The starting design is a nanobody that sits against a mostly helical face of TusC, a sulfurtransferase complex subunit from Gammaproteobacteria. All structures and binding outcomes here are computed predictions, and none has been measured.

Target sequence: MKTLTFLARSAPYGSSKAKALLDMVLSAAVFEQKIQYIFLDDGVYQLLAGQDPSSLAAKNVSAALPALELYGVDQVFLDLASLQARGLSTDQLLIPVTTCNAADISKMLAASDMVFSL

Starting nanobody: QVQLQESGGGLVQAGGSLRLSCAASGNIFRILVMGWYRQAPGKEREFVASIPDGGNTKYADSVKGRFTISRDNAKNTVYLQMNSLKPEDTAVYYCAVDALLPDGPDYGYVYWGQGTQVTVSS

A model of the two together, with the target as the first chain:
Amino acid sequence: MKTLTFLARSAPYGSSKAKALLDMVLSAAVFEQKIQYIFLDDGVYQLLAGQDPSSLAAKNVSAALPALELYGVDQVFLDLASLQARGLSTDQLLIPVTTCNAADISKMLAASDMVFSL
Amino acid sequence: QVQLQESGGGLVQAGGSLRLSCAASGNIFRILVMGWYRQAPGKEREFVASIPDGGNTKYADSVKGRFTISRDNAKNTVYLQMNSLKPEDTAVYYCAVDALLPDGPDYGYVYWGQGTQVTVSS
Repeated sequence: MKTLTFLARSAPYGSSKAKALLDMVLSAAVFEQKIQYIFLDDGVYQLLAGQDPSSLAAKNVSAALPALELYGVDQVFLDLASLQARGLSTDQLLIPVTTCNAADISKMLAASDMVFSL
Repeated sequence: QVQLQESGGGLVQAGGSLRLSCAASGNIFRILVMGWYRQAPGKEREFVASIPDGGNTKYADSVKGRFTISRDNAKNTVYLQMNSLKPEDTAVYYCAVDALLPDGPDYGYVYWGQGTQVTVSS
């Protein structure tokens, strides 16, 4: 069993990076891997409820995030500093997350066998 | 459209067993993951188990060793064998699937059943 860490740094709109990383997470989740899914920087926007329906990429990400638990991905983290810097709160989120700070993220990265960042 | 029909719930004594079934029907291209959730009165719905197509099963810690999930892809049916039942297992059990439809959303959209009651008496 390997520990795979996925850093979601991109907004859900304007590119396919958010969806591409989510596809990697869901693909990895069907095998016996420990998944750590961390949202930071503009990636925190991926977690917002009520995203702009005019963006197909954002709609696809927001529709798929609730499936993480069914796929067995239960280690979902959010960088608190990234959330606060954008004036957002945890009650605006589509799915439950564990908030974390920079030290928590560093520890998770150090314990990882592989790290993917998009 | 996906329709999910759970069956096999009921009343059972502590220590007993039940087997739940959920058949998925409709215009389905492929079922990616099938699973079970449960919700006790006054509590949030919680994950129980899941089985991806061709992948490894997952279980909540509270049911490991007692519950076994399986699927029959020819029938688009998922099963939950529940052994050594405890009063804490009392809940409405919901079938959940992530399925691809020809003209539906991309994968990652979860469809839900209506639920079946499981009651474990002490």

Residues are numbered sequentially along each chain, not by an antibody scheme. The binder's Val33, Tyr37, Phe47, Ser50 and Asp98 gather around the target's Glu69, Leu70 and Tyr71. CDR2 lies by the target's Ala29 to Glu32, and CDR3 reaches its Lys19, Asp23 and Leu26. Every edit is to the binder, and each step starts from the best design so far.

What happens when G35H and Y107N are made together? Gly35 in CDR1 grazes the target's Leu70, while Tyr107 in CDR3 hydrogen-bonds to its Asp23 and rests on its Leu26. The pair ranks far lower, with no reliable pose. Crowding at 35 or the lost ring at 107 could be responsible.

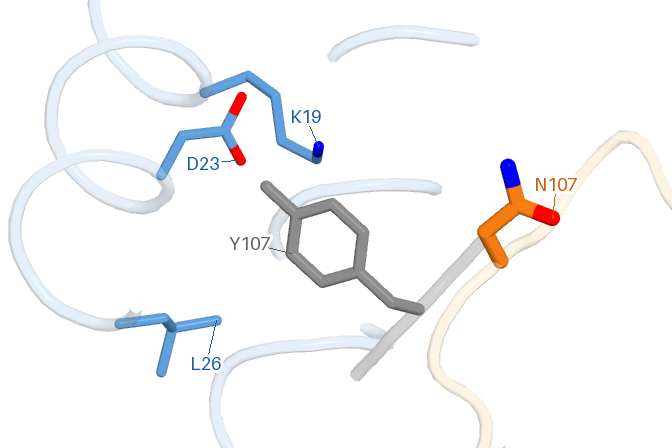
Y107N laid onto the earlier pose, with the old side chain gray, the new one orange, and target Lys19, Asp23 and Leu26 blue. Only one of the repeated predictions is pictured each time, with dashes for its possible hydrogen bonds; the text counts only contacts that most of the models share.

How does L32E fare, where Leu32 in CDR1 only brushes the target's Tyr71? It is predicted to be harmless but brings no gain, so Leu32 stays. The glutamate is just as peripheral, which probably explains the tolerance.

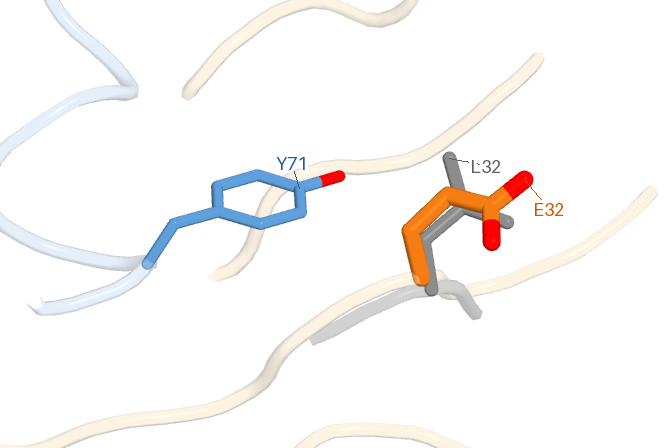
L32E beside target Tyr71.

What does A96Y do at the base of CDR3, where Ala96 lightly meets the target's Leu70? The calculation strongly disfavors it and finds no confident placement. There is probably no room for a ring here.

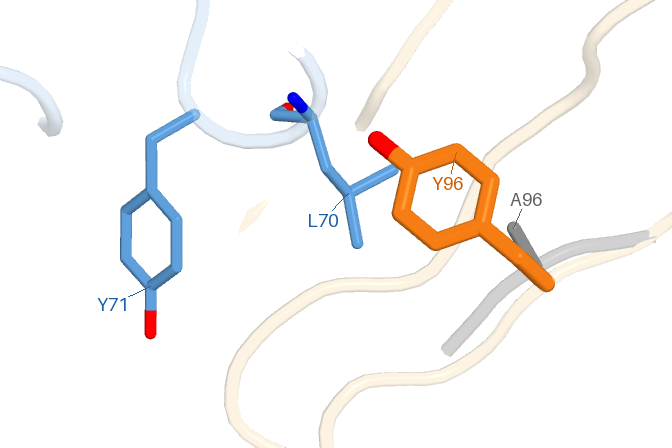
A96Y laid onto the earlier pose, near target Leu70 and Tyr71.

What about S50I with G108S? Ser50 in CDR2 contacts the target's Leu70 and hydrogen-bonds to its backbone, and Gly108 in CDR3 skims its Ala63, Ala64 and Ala67. The pair scores below the start. Ile50 meets the target's Val30 and Tyr71, Ser108 holds no steady contact, and the pose shifts, pulling the binder's Tyr37 and Phe47 off target Glu69. New salt bridges elsewhere apparently fail to compensate.

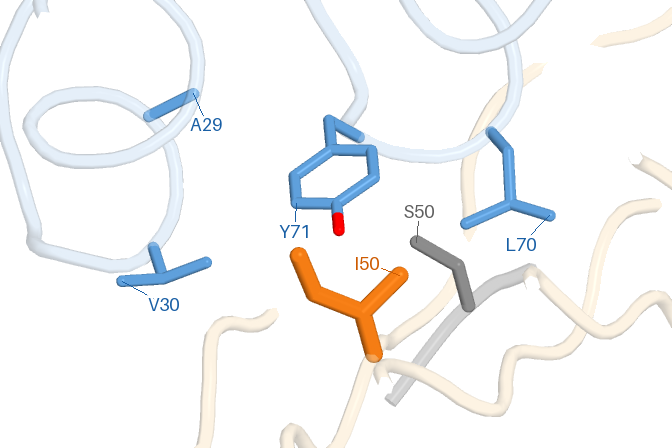
S50I with target Ala29, Val30, Leu70 and Tyr71.

How is N56D received? Asn56 in CDR2 forms a backbone-to-backbone hydrogen bond with the target's Val30 and leans on its Glu32. The variant ranks about level and is set aside. Asp56 keeps that bond and adds one to the backbone of Glu32, perhaps offset by the two negative charges lying close.

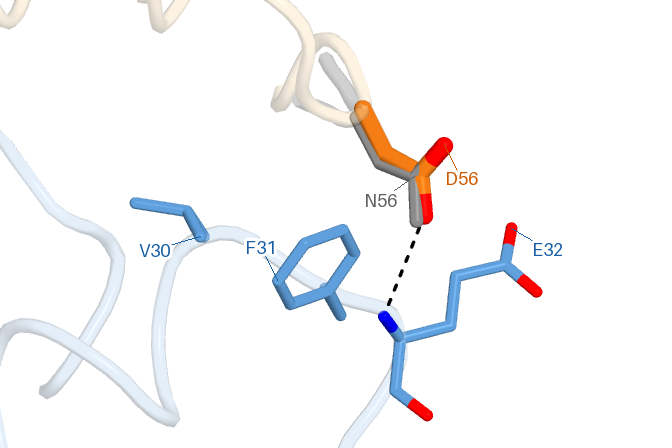
N56D with target Val30, Phe31 and Glu32.

What follows from S50P, which replaces the serine bonded to the backbone of target Leu70? It is predicted to be harmful. Pro50 hardly reaches Leu70, and the binder's Pro52 and Asn56 lose their hold on target Val30. Like isoleucine, proline lacks the hydroxyl that seems to anchor this strand.

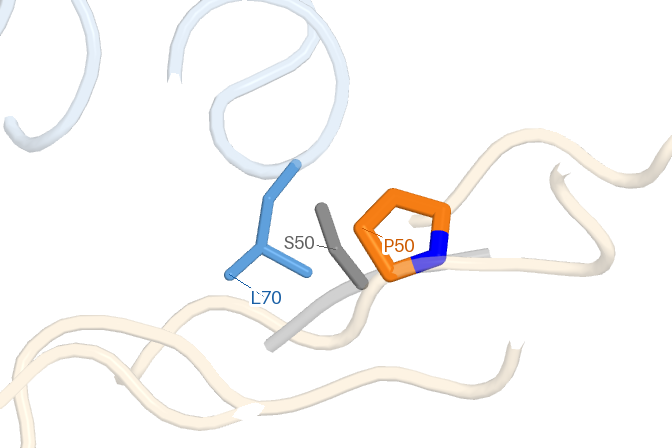
S50P beside target Leu70.

What comes of D98H in CDR3, where Asp98 lies against the target's Tyr71 and hydrogen-bonds to it? This ranks higher and becomes the best design so far. His98 keeps both interactions and also presses on target Ala67. Its ring probably suits this largely nonpolar patch while still offering a polar partner to the tyrosine.

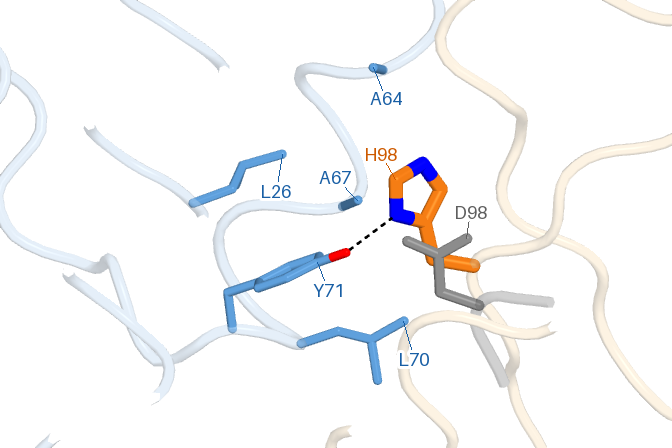
D98H with target Leu26, Ala64, Ala67, Leu70 and Tyr71.

How does H98L compare, replacing that histidine against the target's Ala67 and Tyr71? It scores below the histidine design. Leu98 touches both residues but cannot hydrogen-bond, and CDR2 loses contact with target Val30. The position appears to reward packing and hydrogen bonding together.

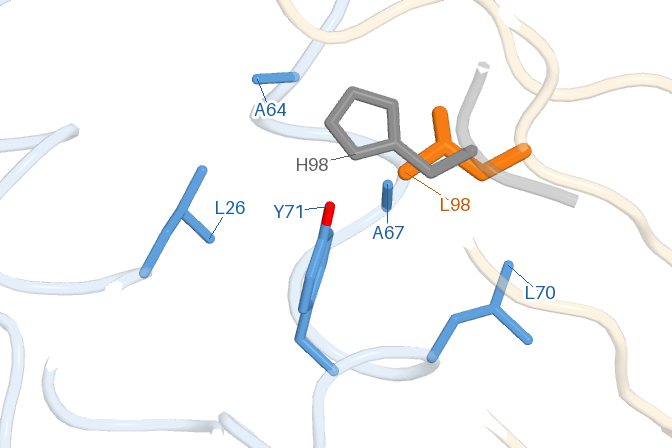
H98L with target Leu26, Ala64, Ala67, Leu70 and Tyr71.

What is the effect of N56G with P105R? Asn56 holds the backbone of target Val30, while Pro105 in CDR3 has no lasting contact. The calculation disfavors the pair. Gly56 loses the bond, and Arg105 only grazes the target's Lys59 and Asn60. Glycine may loosen CDR2, though this step cannot separate the edits.

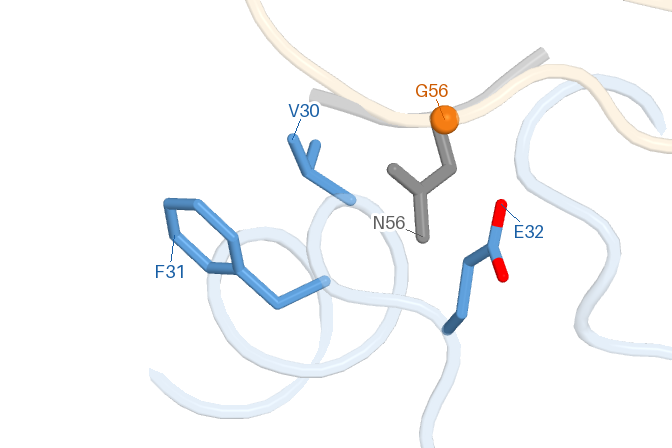
N56G with target Val30, Phe31 and Glu32.

Where do N56R and Y107E lead? Asn56 touches the target's Val30 and Glu32, and Tyr107 now rests on its Lys19 and Asn60. The pair is predicted to be harmless, without improving enough to be kept. Arg56 preserves the backbone bond, which needs no particular side chain, and Glu107 keeps the tyrosine's partners while adding target Ala64.

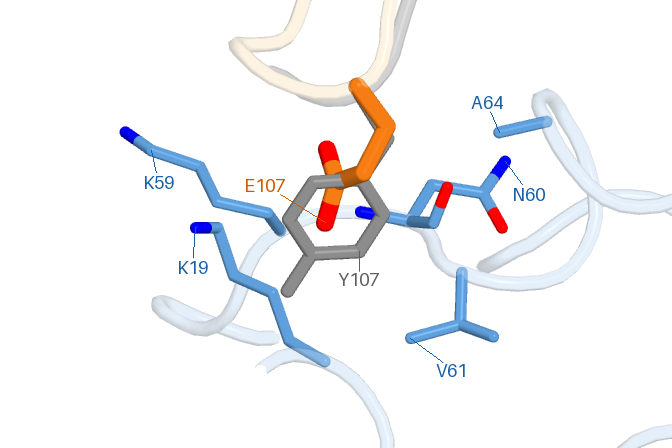
Y107E with target Lys19, Lys59, Asn60, Val61 and Ala64.

What does G35Y do on its own to the glycine skirting target Leu70? It ranks far lower, and no dependable pose emerges. As with the earlier histidine, a ring probably fills space the target needs.

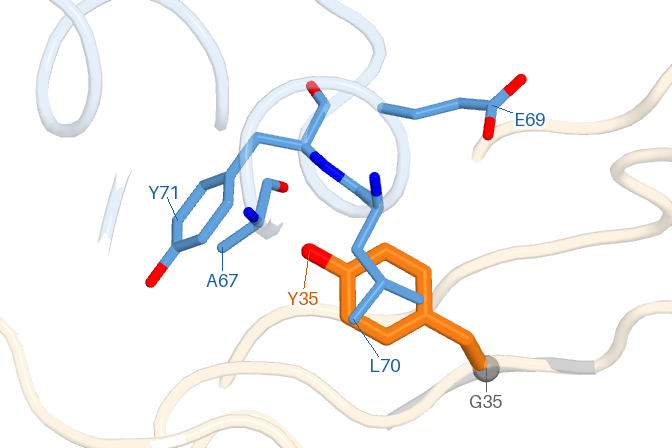
G35Y laid onto the earlier pose, near target Ala67, Glu69, Leu70 and Tyr71.

How does K58S fare in CDR2, where Lys58 lies against the target's Gly72? It is predicted to be harmful. Serine seems too short to maintain that contact, and a few added CDR3 contacts do not make up for it.

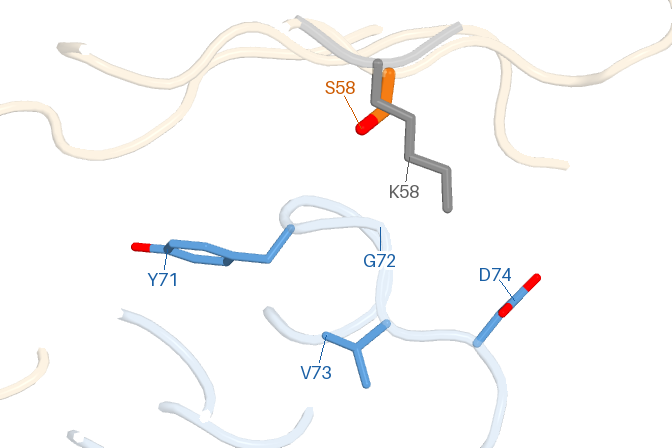
K58S with target Tyr71, Gly72, Val73 and Asp74.

What about D106E and Y107F together in CDR3? Asp106 brushes the target's Lys59, and Tyr107 sits on its Lys19 and Asn60. The ranking is essentially unchanged, and neither edit is kept. Glu106 forms a salt bridge with target Lys19, while Phe107 contacts Lys19, Leu22, Asp23 and Ala64. The contacts do not explain why this brings no gain.

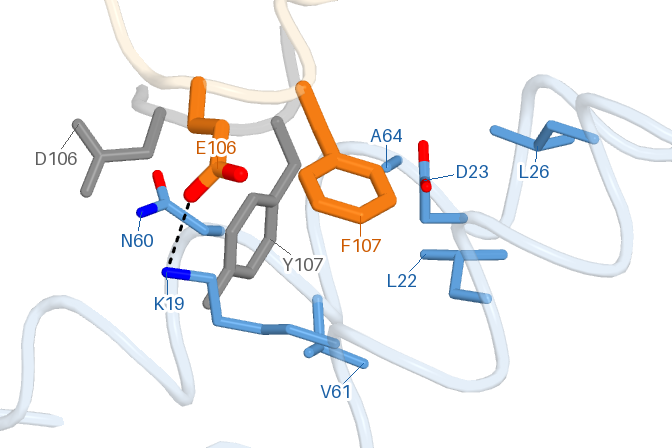
D106E and Y107F with target Lys19, Leu22, Asp23, Leu26, Asn60, Val61 and Ala64.

What happens with P105R and Y109E? In CDR3, Pro105 has no steady partner and Tyr109 just skims the target's Ala63. The pair scores far above the best design so far, and both edits are carried forward. Arg105 hydrogen-bonds through its backbone to target Lys19, and Glu109 settles on Ala63. The binder's Leu32, His98 and Asp106 gain contact with target Tyr71, Ala64 and Leu56, respectively. The loop seems to seat better as a whole, but neither edit can be credited alone.

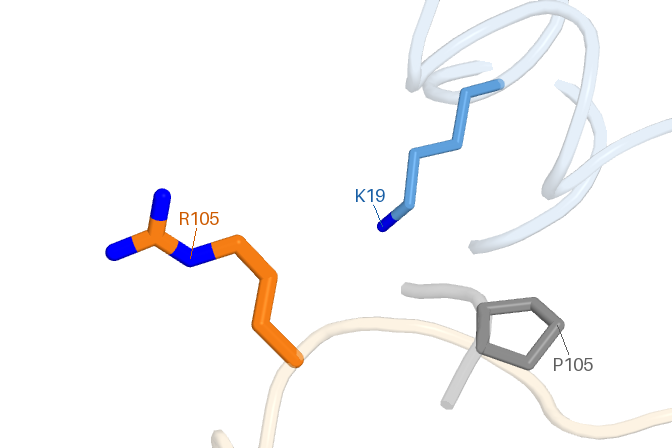
P105R near target Lys19, with the old binder laid onto the new pose.

How do K58Y and V110A compare? Lys58 now hydrogen-bonds to the backbone of target Ala29 and touches Gly72, while Val110 in CDR3 covers target Ala67. The variant ranks lower. Tyr58 keeps the lysine's contacts and adds target Tyr71, but Ala110 scarcely reaches Ala67, and the binder's Phe47 leaves target Leu70. Lost nonpolar packing is a plausible cause, though the edits are not separated.

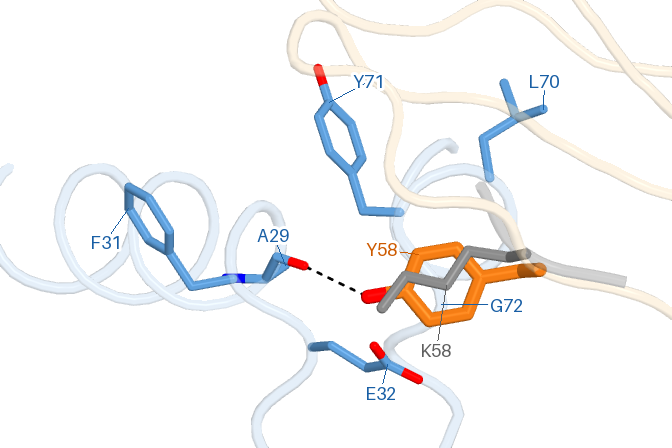
K58Y with target Ala29, Phe31, Glu32, Leu70, Tyr71 and Gly72.

What does G108L bring, where Gly108 passes lightly over the target's Ala63? It is predicted to be very harmful. Leu108 makes only glancing contacts, and the binder's Leu32, Arg105 and Asp106 lose their recent gains. The loop may need glycine's small size or flexibility, which would also fit the earlier serine variant.

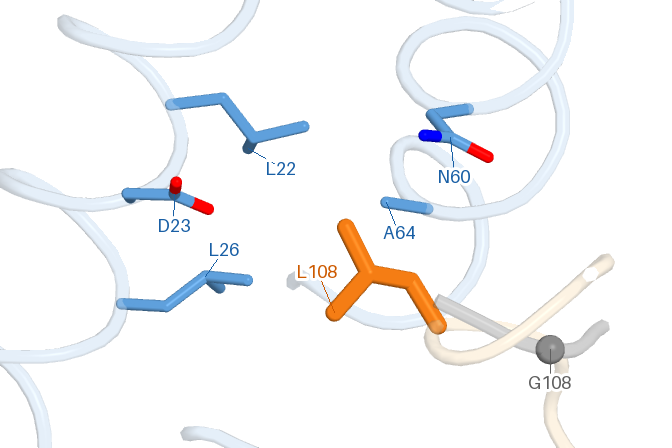
G108L with target Leu22, Asp23, Leu26, Asn60 and Ala64.

What is the result of L32F, now that Leu32 rests on the target's Tyr71? The calculation strongly disfavors it. Phe32 hardly meets the tyrosine, and the binder's His98, Arg105 and Asp106 each lose a contact. This position tolerated glutamate when it was peripheral, but the closer fit may leave no room for a ring.

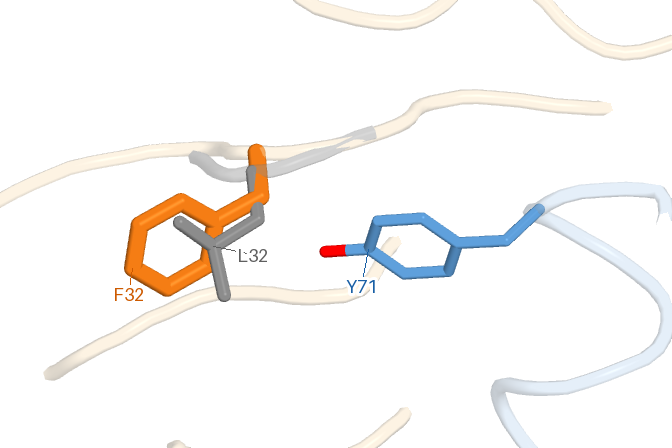
L32F beside target Tyr71.

How does Y107R fare? Tyr107 now lies among the target's Lys19, Leu22, Leu26, Asn60 and Ala64, hydrogen-bonding to Asp23 and, through its backbone, to Asn60. The variant scores far below the best design so far. Arg107 gains a salt bridge with Asp23 and keeps Leu26 but loses the other partners. Glutamate and phenylalanine passed in earlier paired edits while still touching Lys19 and Ala64, so bridging the two helices may matter more than pairing charges.

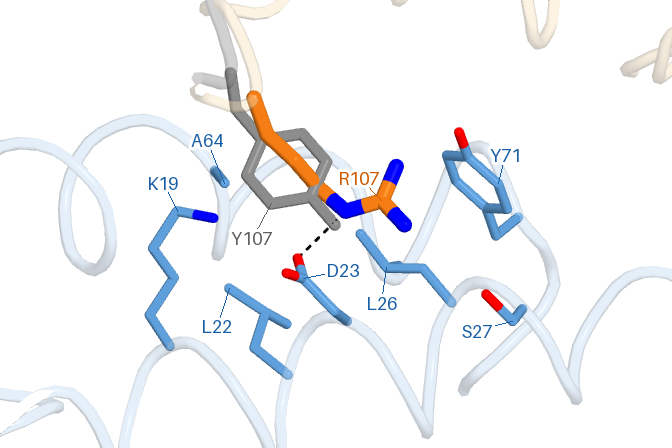
Y107R with target Lys19, Leu22, Asp23, Leu26, Ser27, Ala64 and Tyr71.

The best design overall carries D98H, P105R and Y109E. It ranks far higher than the start, and its interface is predicted with confidence.

Final nanobody: QVQLQESGGGLVQAGGSLRLSCAASGNIFRILVMGWYRQAPGKEREFVASIPDGGNTKYADSVKGRFTISRDNAKNTVYLQMNSLKPEDTAVYYCAVHALLPDGRDYGEVYWGQGTQVTVSS

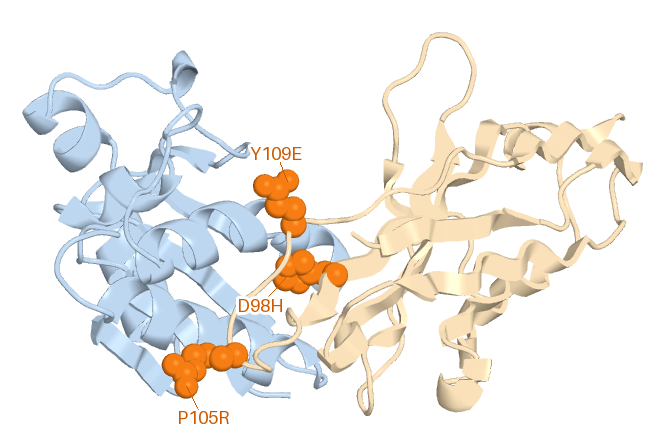
The final complex, with the target pale blue, the binder pale orange and the changed side chains as orange spheres.

The predictions favor a binder that closely surrounds the target's Ala67 and Glu69 to Tyr71. On the binder, that means nonpolar Leu32, Val33, Phe47 and Val110, hydrogen bonds from Tyr37 and Ser50, and a histidine at 98 that both packs and bonds. In CDR2, they favor keeping the backbone bond from position 56 to target Val30, which asparagine, aspartate and arginine all allow, and a long side chain at 58. In CDR3, they favor Arg105 and Glu109 as a pair, with Tyr107 spanning the target's helices from Lys19 to Ala64.

They disfavor bulk at binder positions 35, 96 and 108, phenylalanine at 32, arginine at 107, and losing the hydroxyl at 50. A new salt bridge does not by itself mean better predicted binding here, and a close overall fit appears to count for more.